The target was a bacterial holo-[acyl-carrier-protein] synthase.

Target sequence: MEIIGIGIDLQEIAPFKKQLQNHQQRFFSRLFTAGEREYCESKKNPAQHYAARFCAKEAAVKAVSSRADALITHFEIVSDEKKPKLVISSVEKDRPSFLDEVKFMVTLSHTDQYAVAQVLAFLA

Starting minibinder: DDDDDEEDIADVAFLAYLLSRRYGIDEGFLFRRLRAAAKRDIEAAFDLYDRIHRHGESALYADQ

Structure prediction before any mutation:
Amino acid sequence: MEIIGIGIDLQEIAPFKKQLQNHQQRFFSRLFTAGEREYCESKKNPAQHYAARFCAKEAAVKAVSSRADALITHFEIVSDEKKPKLVISSVEKDRPSFLDEVKFMVTLSHTDQYAVAQVLAFLA
Amino acid sequence: DDDDDEEDIADVAFLAYLLSRRYGIDEGFLFRRLRAAAKRDIEAAFDLYDRIHRHGESALYADQ
Repeated sequence: MEIIGIGIDLQEIAPFKKQLQNHQQRFFSRLFTAGEREYCESKKNPAQHYAARFCAKEAAVKAVSSRADALITHFEIVSDEKKPKLVISSVEKDRPSFLDEVKFMVTLSHTDQYAVAQVLAFLA
Repeated sequence: DDDDDEEDIADVAFLAYLLSRRYGIDEGFLFRRLRAAAKRDIEAAFDLYDRIHRHGESALYADQ
């Protein structure tokens, strides 16, 4: 196992809530996959889940930054009730090929005001 | 029309906020640059966001 890097990101939830209240489906479809949007919109308070996913993808960008210039859209958070996973998006194909070799660990948390995520990027 | 402009402004404002948080760049400056791109095509604003997100403030001057 070779560690590539670690990333952390912190986001305020209120700006995500304001953007959602503006009914900006175009914006969220540009940054989040259909699966991510379906998961977040199924929740009582979608904004905190959107903020957490943005945090996780930002943290992933930071974690790989020594080896690849990545974008938010290169990553996807696959959610289940027990543990979210960070994966490479199958939708966005214009990405650094190095990303296809990377494995990720992710953890997410939030309060009423903030979302936070940490990502570890490594080669198995 | 006017509704499209309001949606563009909201999107641009949020993109500027996100980049300001990421890099500490002045939010008003980011808004003006993203807004200028959006007047041509909203996708140009998202493309500019991606470049700044990837490279920081230097992306604002790469074509100069």

All structures and effects on binding described here were computed from predicted complexes, and none was measured.

## Design 1: Phe14 to Met

In silico, Phe14 to Met in the binder's first helix raised affinity for the target. Both side chains lay against the target's Pro15, Phe16, Gln19 and Phe27, so the contacts alone did not explain the gain. Flexible methionine may have fitted this largely nonpolar patch better than a rigid ring. This design became the current lead.

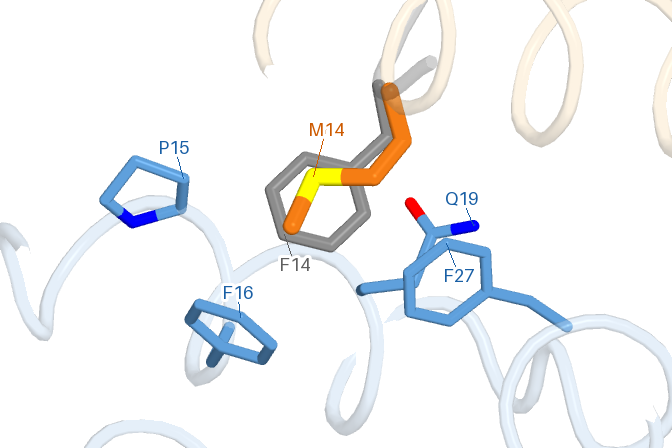
Phe14 to Met, with the old side chain in gray, the new one in orange, and target residues Pro15, Phe16, Gln19 and Phe27 in blue. Dashes in these pictures mark polar contacts in a single prediction; the discussion ignores those that don't recur across predictions.

## Design 2: Leu18 to Gln

Versus the current lead, Leu18 to Gln was predicted to bind worse. One turn along from Met14, leucine had touched the target's Phe16, Phe27 and Phe54. Glutamine kept only Phe54 and added a hydrogen bond to target Gln11, probably a poor return for placing a polar amide beside an aromatic cluster.

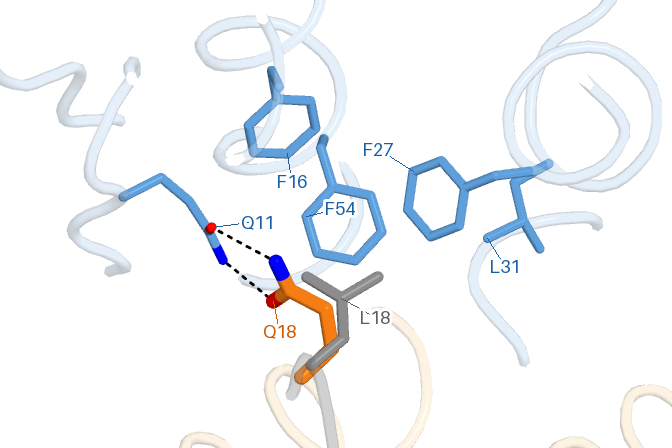
Leu18 to Gln beside target Gln11, Phe16, Phe27 and Phe54.

## Design 3: Glu7 to Arg, His53 to Phe

With Glu7 to Arg and His53 to Phe, predicted binding improved. Arg7 rested on target Gln24, which glutamate had only grazed. In the third helix, Phe53 gave up histidine's hydrogen bond to target Glu58 but stayed against Glu58 and Val61 and also reached the nonpolar Leu71 and Ile72. Elsewhere, binder Arg21 gained a salt bridge to target Asp9. The credit could not be assigned to either mutation alone, and both were carried forward.

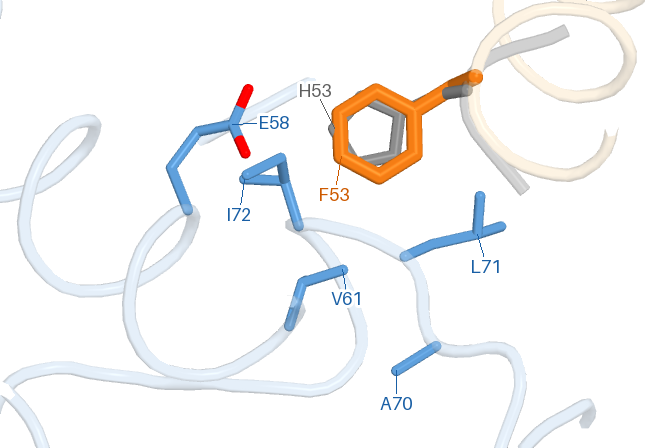
His53 to Phe among target Glu58, Val61, Leu71 and Ile72.

## Design 4: Met14 to Phe

Reverting Met14 to Phe was expected to lower affinity sharply. The ring met the same target residues as methionine, but nearby, binder Ala10 lost contact with target Gln24 and binder Leu18 with target Phe27. The bulkier side chain may have disturbed its neighbors' packing, and Met14 was retained.

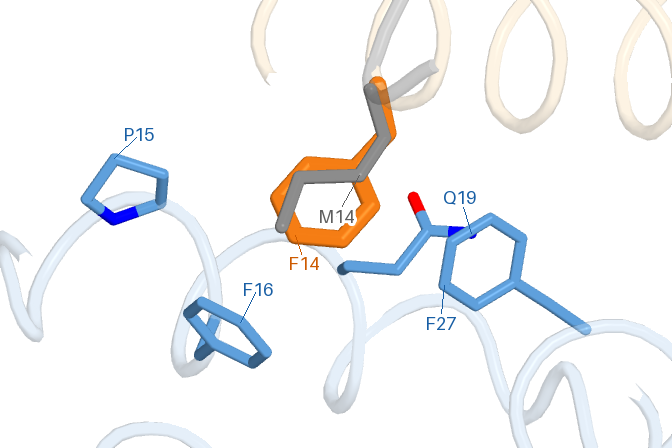
Met14 to Phe against target Pro15, Phe16, Gln19 and Phe27.

## Design 5: Met14 to Phe, Phe53 to His

Compared with the current lead, the design with Met14 to Phe and Phe53 to His bound far worse in the prediction. Position 14 kept its partners, while His53 recovered the hydrogen bond to target Glu58 and lost Ile72. Phe14 alone had already caused a large drop, so the histidine's share was unclear.

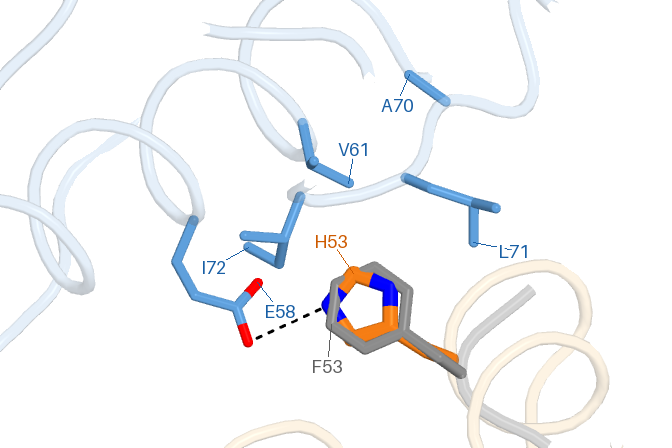
Phe53 to His near target Glu58, Val61, Leu71 and Ile72.

## Design 6: Asp11 to Glu, Met14 to Ile

With Asp11 to Glu and Met14 to Ile, modelled binding suffered badly. The binder could not be placed reliably, leaving no new contacts to interpret. A longer acid might have spoiled Asp11's hydrogen bond to target Gln19 and salt bridge to Arg26, or branched isoleucine might have fitted poorly in methionine's place.

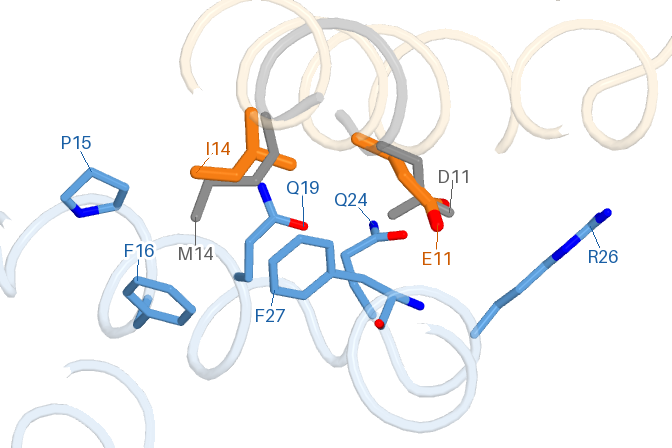
Asp11 to Glu and Met14 to Ile, with target Phe16, Gln19, Arg26 and Phe27.

## Design 7: Asp11 to Asn

In silico, Asp11 to Asn greatly lowered affinity. Asparagine still hydrogen-bonded to target Gln19 and added a bond to Gln24, but the neutral amide could not form the salt bridge to Arg26. Binder Asp8 and Ile42 also lost their hold on that arginine. Since aspartate and asparagine are similar in size, the charge was probably what mattered.

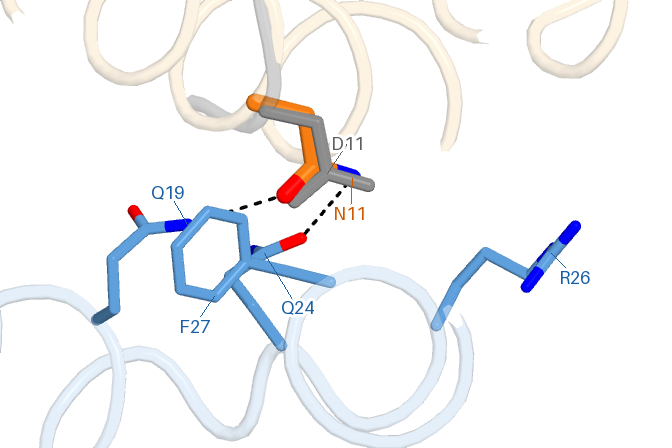
Asp11 to Asn beside target Gln19, Gln24 and Arg26.

## Design 8: Glu43 to Lys

Against the current lead, Glu43 to Lys in the third helix was predicted to bind more weakly. Glutamate had formed a salt bridge with target Arg30, whereas lysine, positive like the arginine, found no lasting partner. Binder Asp50 picked up a bridge to Arg30, apparently without making up the loss.

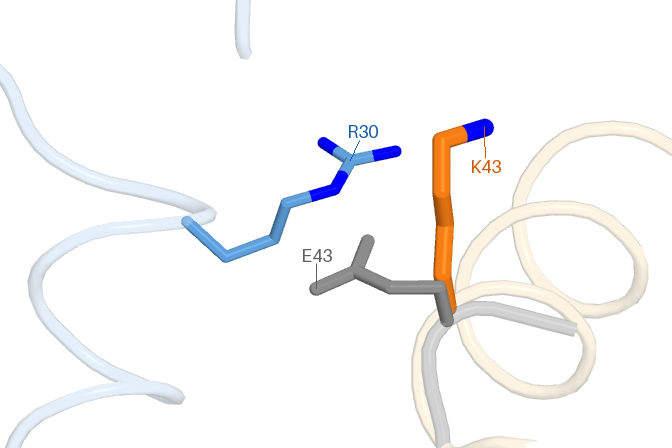
Glu43 to Lys and target Arg30.

## Design 9: Tyr17 to Ser, Glu43 to Asp

With Tyr17 to Ser and Glu43 to Asp, computed binding fell steeply. The resulting complex was too uncertain for its contacts to be read. Tyr17 had lain on target Pro15 and hydrogen-bonded to Gln11 and Glu12, a span serine was unlikely to cover. The shorter acid at binder position 43 might also have struggled to reach target Arg30.

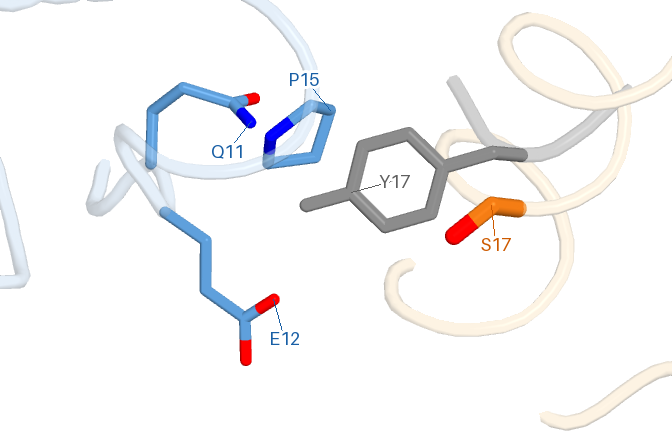
Tyr17 to Ser near target Gln11, Glu12 and Pro15.

## Design 10: Leu18 to Phe, Phe53 to Val

Leu18 to Phe together with Phe53 to Val was expected to reduce affinity greatly. Phe18 added the target's Gln11 and Phe16 to leucine's contacts, but binder Leu15 lost target Phe27 and binder Tyr17 lost its bond to Gln11. The small Val53 only brushed the patch phenylalanine had covered. Crowding at one site, underfilling at the other, or both could have been responsible.

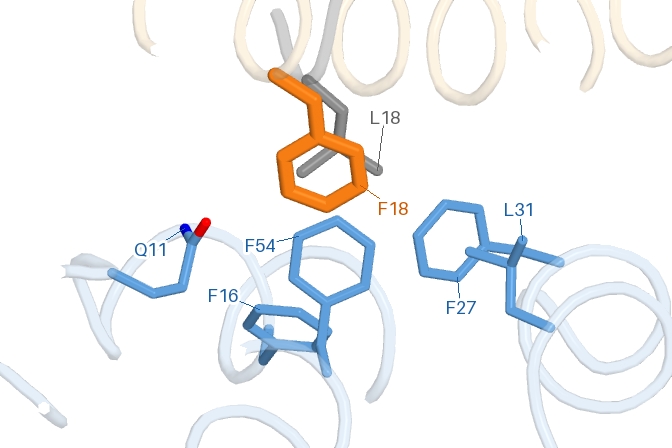
Leu18 to Phe among target Gln11, Phe16, Phe27 and Phe54.

## Design 11: Arg21 to Lys, Arg54 to Leu

Versus the current lead, the design with Arg21 to Lys and Arg54 to Leu was predicted to bind better. Lys21 kept the salt bridge to target Asp9 and the hydrogen bond to the Leu10 backbone, and still touched Gln11 without bonding to it. Leu54 lay across target Asp69, Ala70 and Leu71, where arginine had met only Leu71. Broader packing on this loop was a plausible cause, though neither mutation was tried alone. Both entered the current lead.

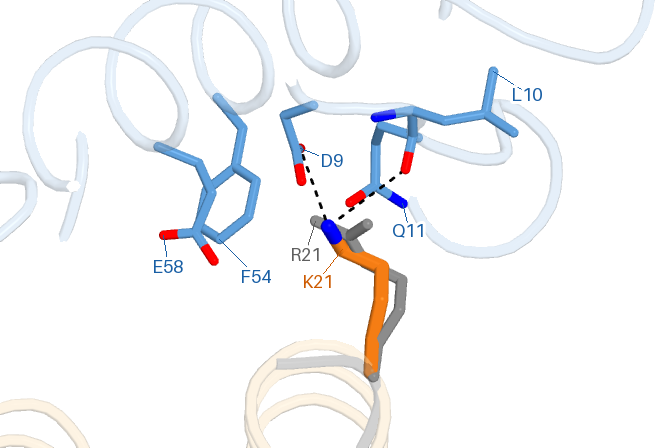
Arg21 to Lys beside target Asp9, Leu10 and Gln11.

## Design 12: Asp11 to Asn, Phe53 to Tyr

With Asp11 to Asn and Phe53 to Tyr, predicted binding suffered. Binder positions 8 and 11 again lost their salt bridges to target Arg26, although binder Glu43 gained one. Tyr53 preserved the ring's contacts and added a hydrogen bond to target Glu58. Given Design 7, the missing charge was the likelier cause.

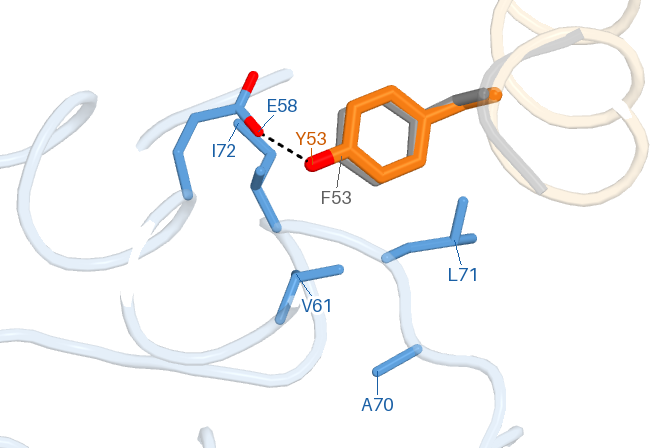
Phe53 to Tyr with target Glu58, Val61, Leu71 and Ile72.

## Design 13: Phe53 to Tyr

In silico, Phe53 to Tyr alone left affinity about unchanged. Tyrosine covered the same target residues, Glu58, Val61, Leu71 and Ile72, and its hydrogen bond to Glu58 perhaps only repaid the cost of taking polar groups out of water. This pointed to Asn11 as the liability in Design 12. The current lead kept Phe53.

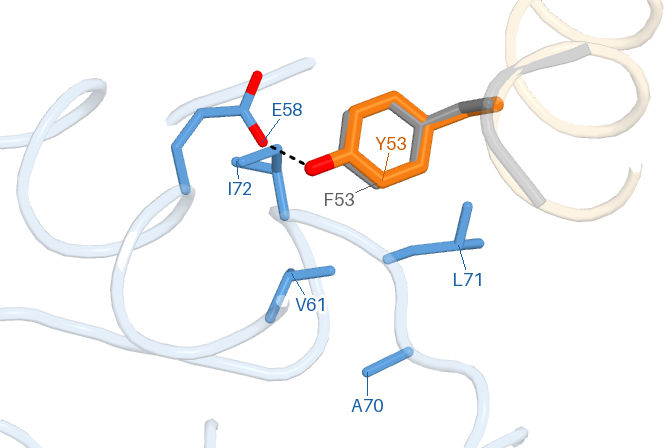
Phe53 to Tyr facing target Glu58, Val61, Ala70, Leu71 and Ile72.

## Design 14: Ser20 to His, Phe53 to Tyr

The design with Ser20 to His and Phe53 to Tyr was predicted to bind about as well as the current lead. Neither serine nor histidine at position 20 in the first helix engaged the target consistently, and Tyr53 made the same contacts as before. Neither mutation was kept.

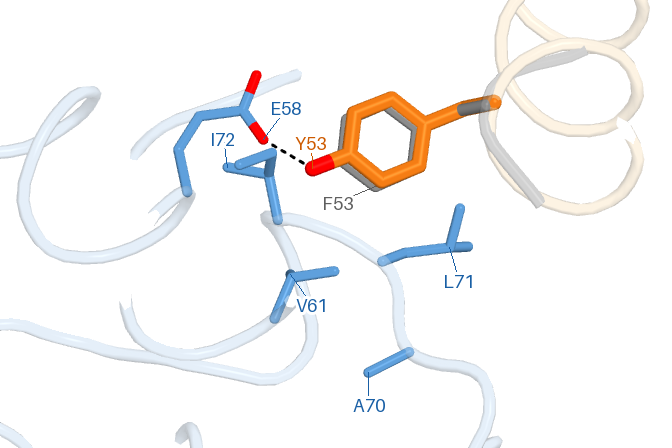
Phe53 to Tyr alongside target Glu58, Val61, Leu71 and Ile72.

## Design 15: Asp11 to Asn, Asp50 to Asn

With Asp11 to Asn and Asp50 to Asn, modelled binding weakened. The bridges from binder positions 8 and 11 to target Arg26 disappeared once more. Asn50 stayed against target Leu71 but lost aspartate's bridge to Arg30. Because Asn11 had been costly by itself, the value of the charge at position 50 remained unresolved.

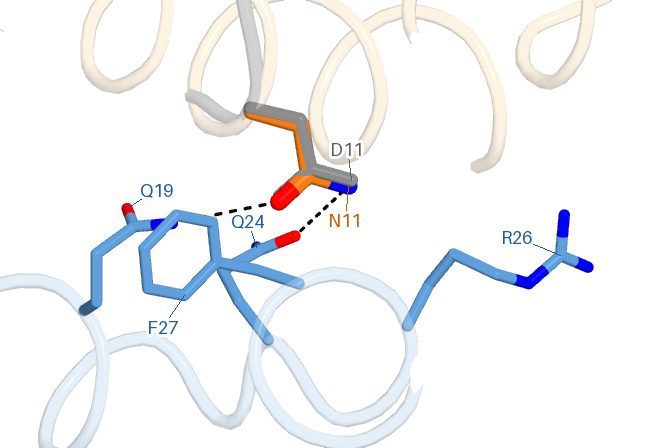
Asp11 to Asn near target Gln19, Gln24, Arg26 and Phe27.

## Design 16: Ala10 to Ser, Met14 to Phe

Ala10 to Ser combined with Met14 to Phe was expected to lower affinity. Serine traded alanine's contact with target Gln24 for a hydrogen bond to Gln19. Phe14 kept methionine's partners, but binder Leu18 parted from target Phe27 as in Design 4, again suggesting an awkward fit for the ring. Serine's own effect was not isolated.

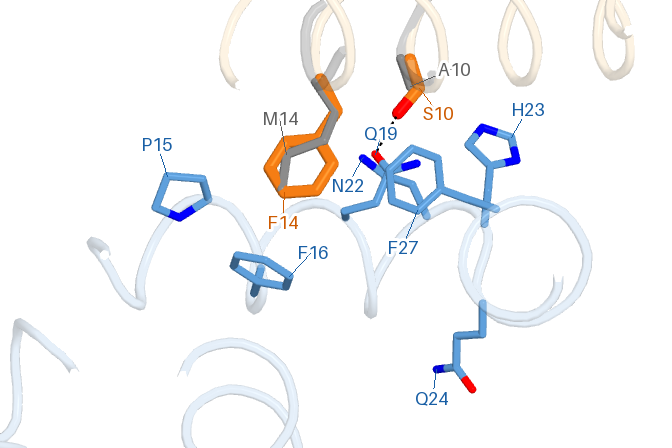
Ala10 to Ser and Met14 to Phe, with target Pro15, Phe16, Gln19, Gln24 and Phe27.

## The final design

Design 11 was the best overall, carrying Glu7 to Arg, Phe14 to Met, Arg21 to Lys, His53 to Phe and Arg54 to Leu. It was predicted to bind far better than the starting minibinder, and its interface was modelled with confidence.

Final sequence: DDDDDERDIADVAMLAYLLSKRYGIDEGFLFRRLRAAAKRDIEAAFDLYDRIFLHGESALYADQ

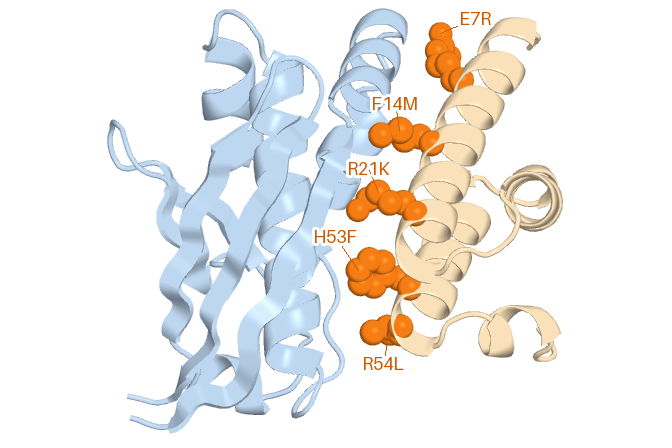
The final complex, with the target in pale blue, the binder in pale orange, and side chains that differ from the start as orange spheres.

## What the predictions favored

On the binder's first helix, the predictions favored medium-sized nonpolar side chains against the target's Phe16, Phe27 and Phe54 cluster, with methionine at 14 and leucine at 18. Tyr17 and Lys21 added polar links to the target strand from Asp9 to Glu12. On the third helix, they favored phenylalanine or tyrosine at 53 over target Val61, Leu71 and Ile72. Binder Leu54, Lys21 and Arg7 were supported only as parts of paired mutations.

The target's arginines called for acidic partners, above all binder Asp11 for Arg26, and also binder Glu43 for Arg30. The mutations to avoid were those that neutralized position 11, reversed the charge at 43, or put phenylalanine at 14 or glutamine at 18. Shrinking Tyr17 or Phe53 also looked risky, though each was tried only alongside another mutation. Extra hydrogen bonds did not rescue predicted binding when they came at the cost of the Asp11 salt bridge or the nonpolar packing of Leu18.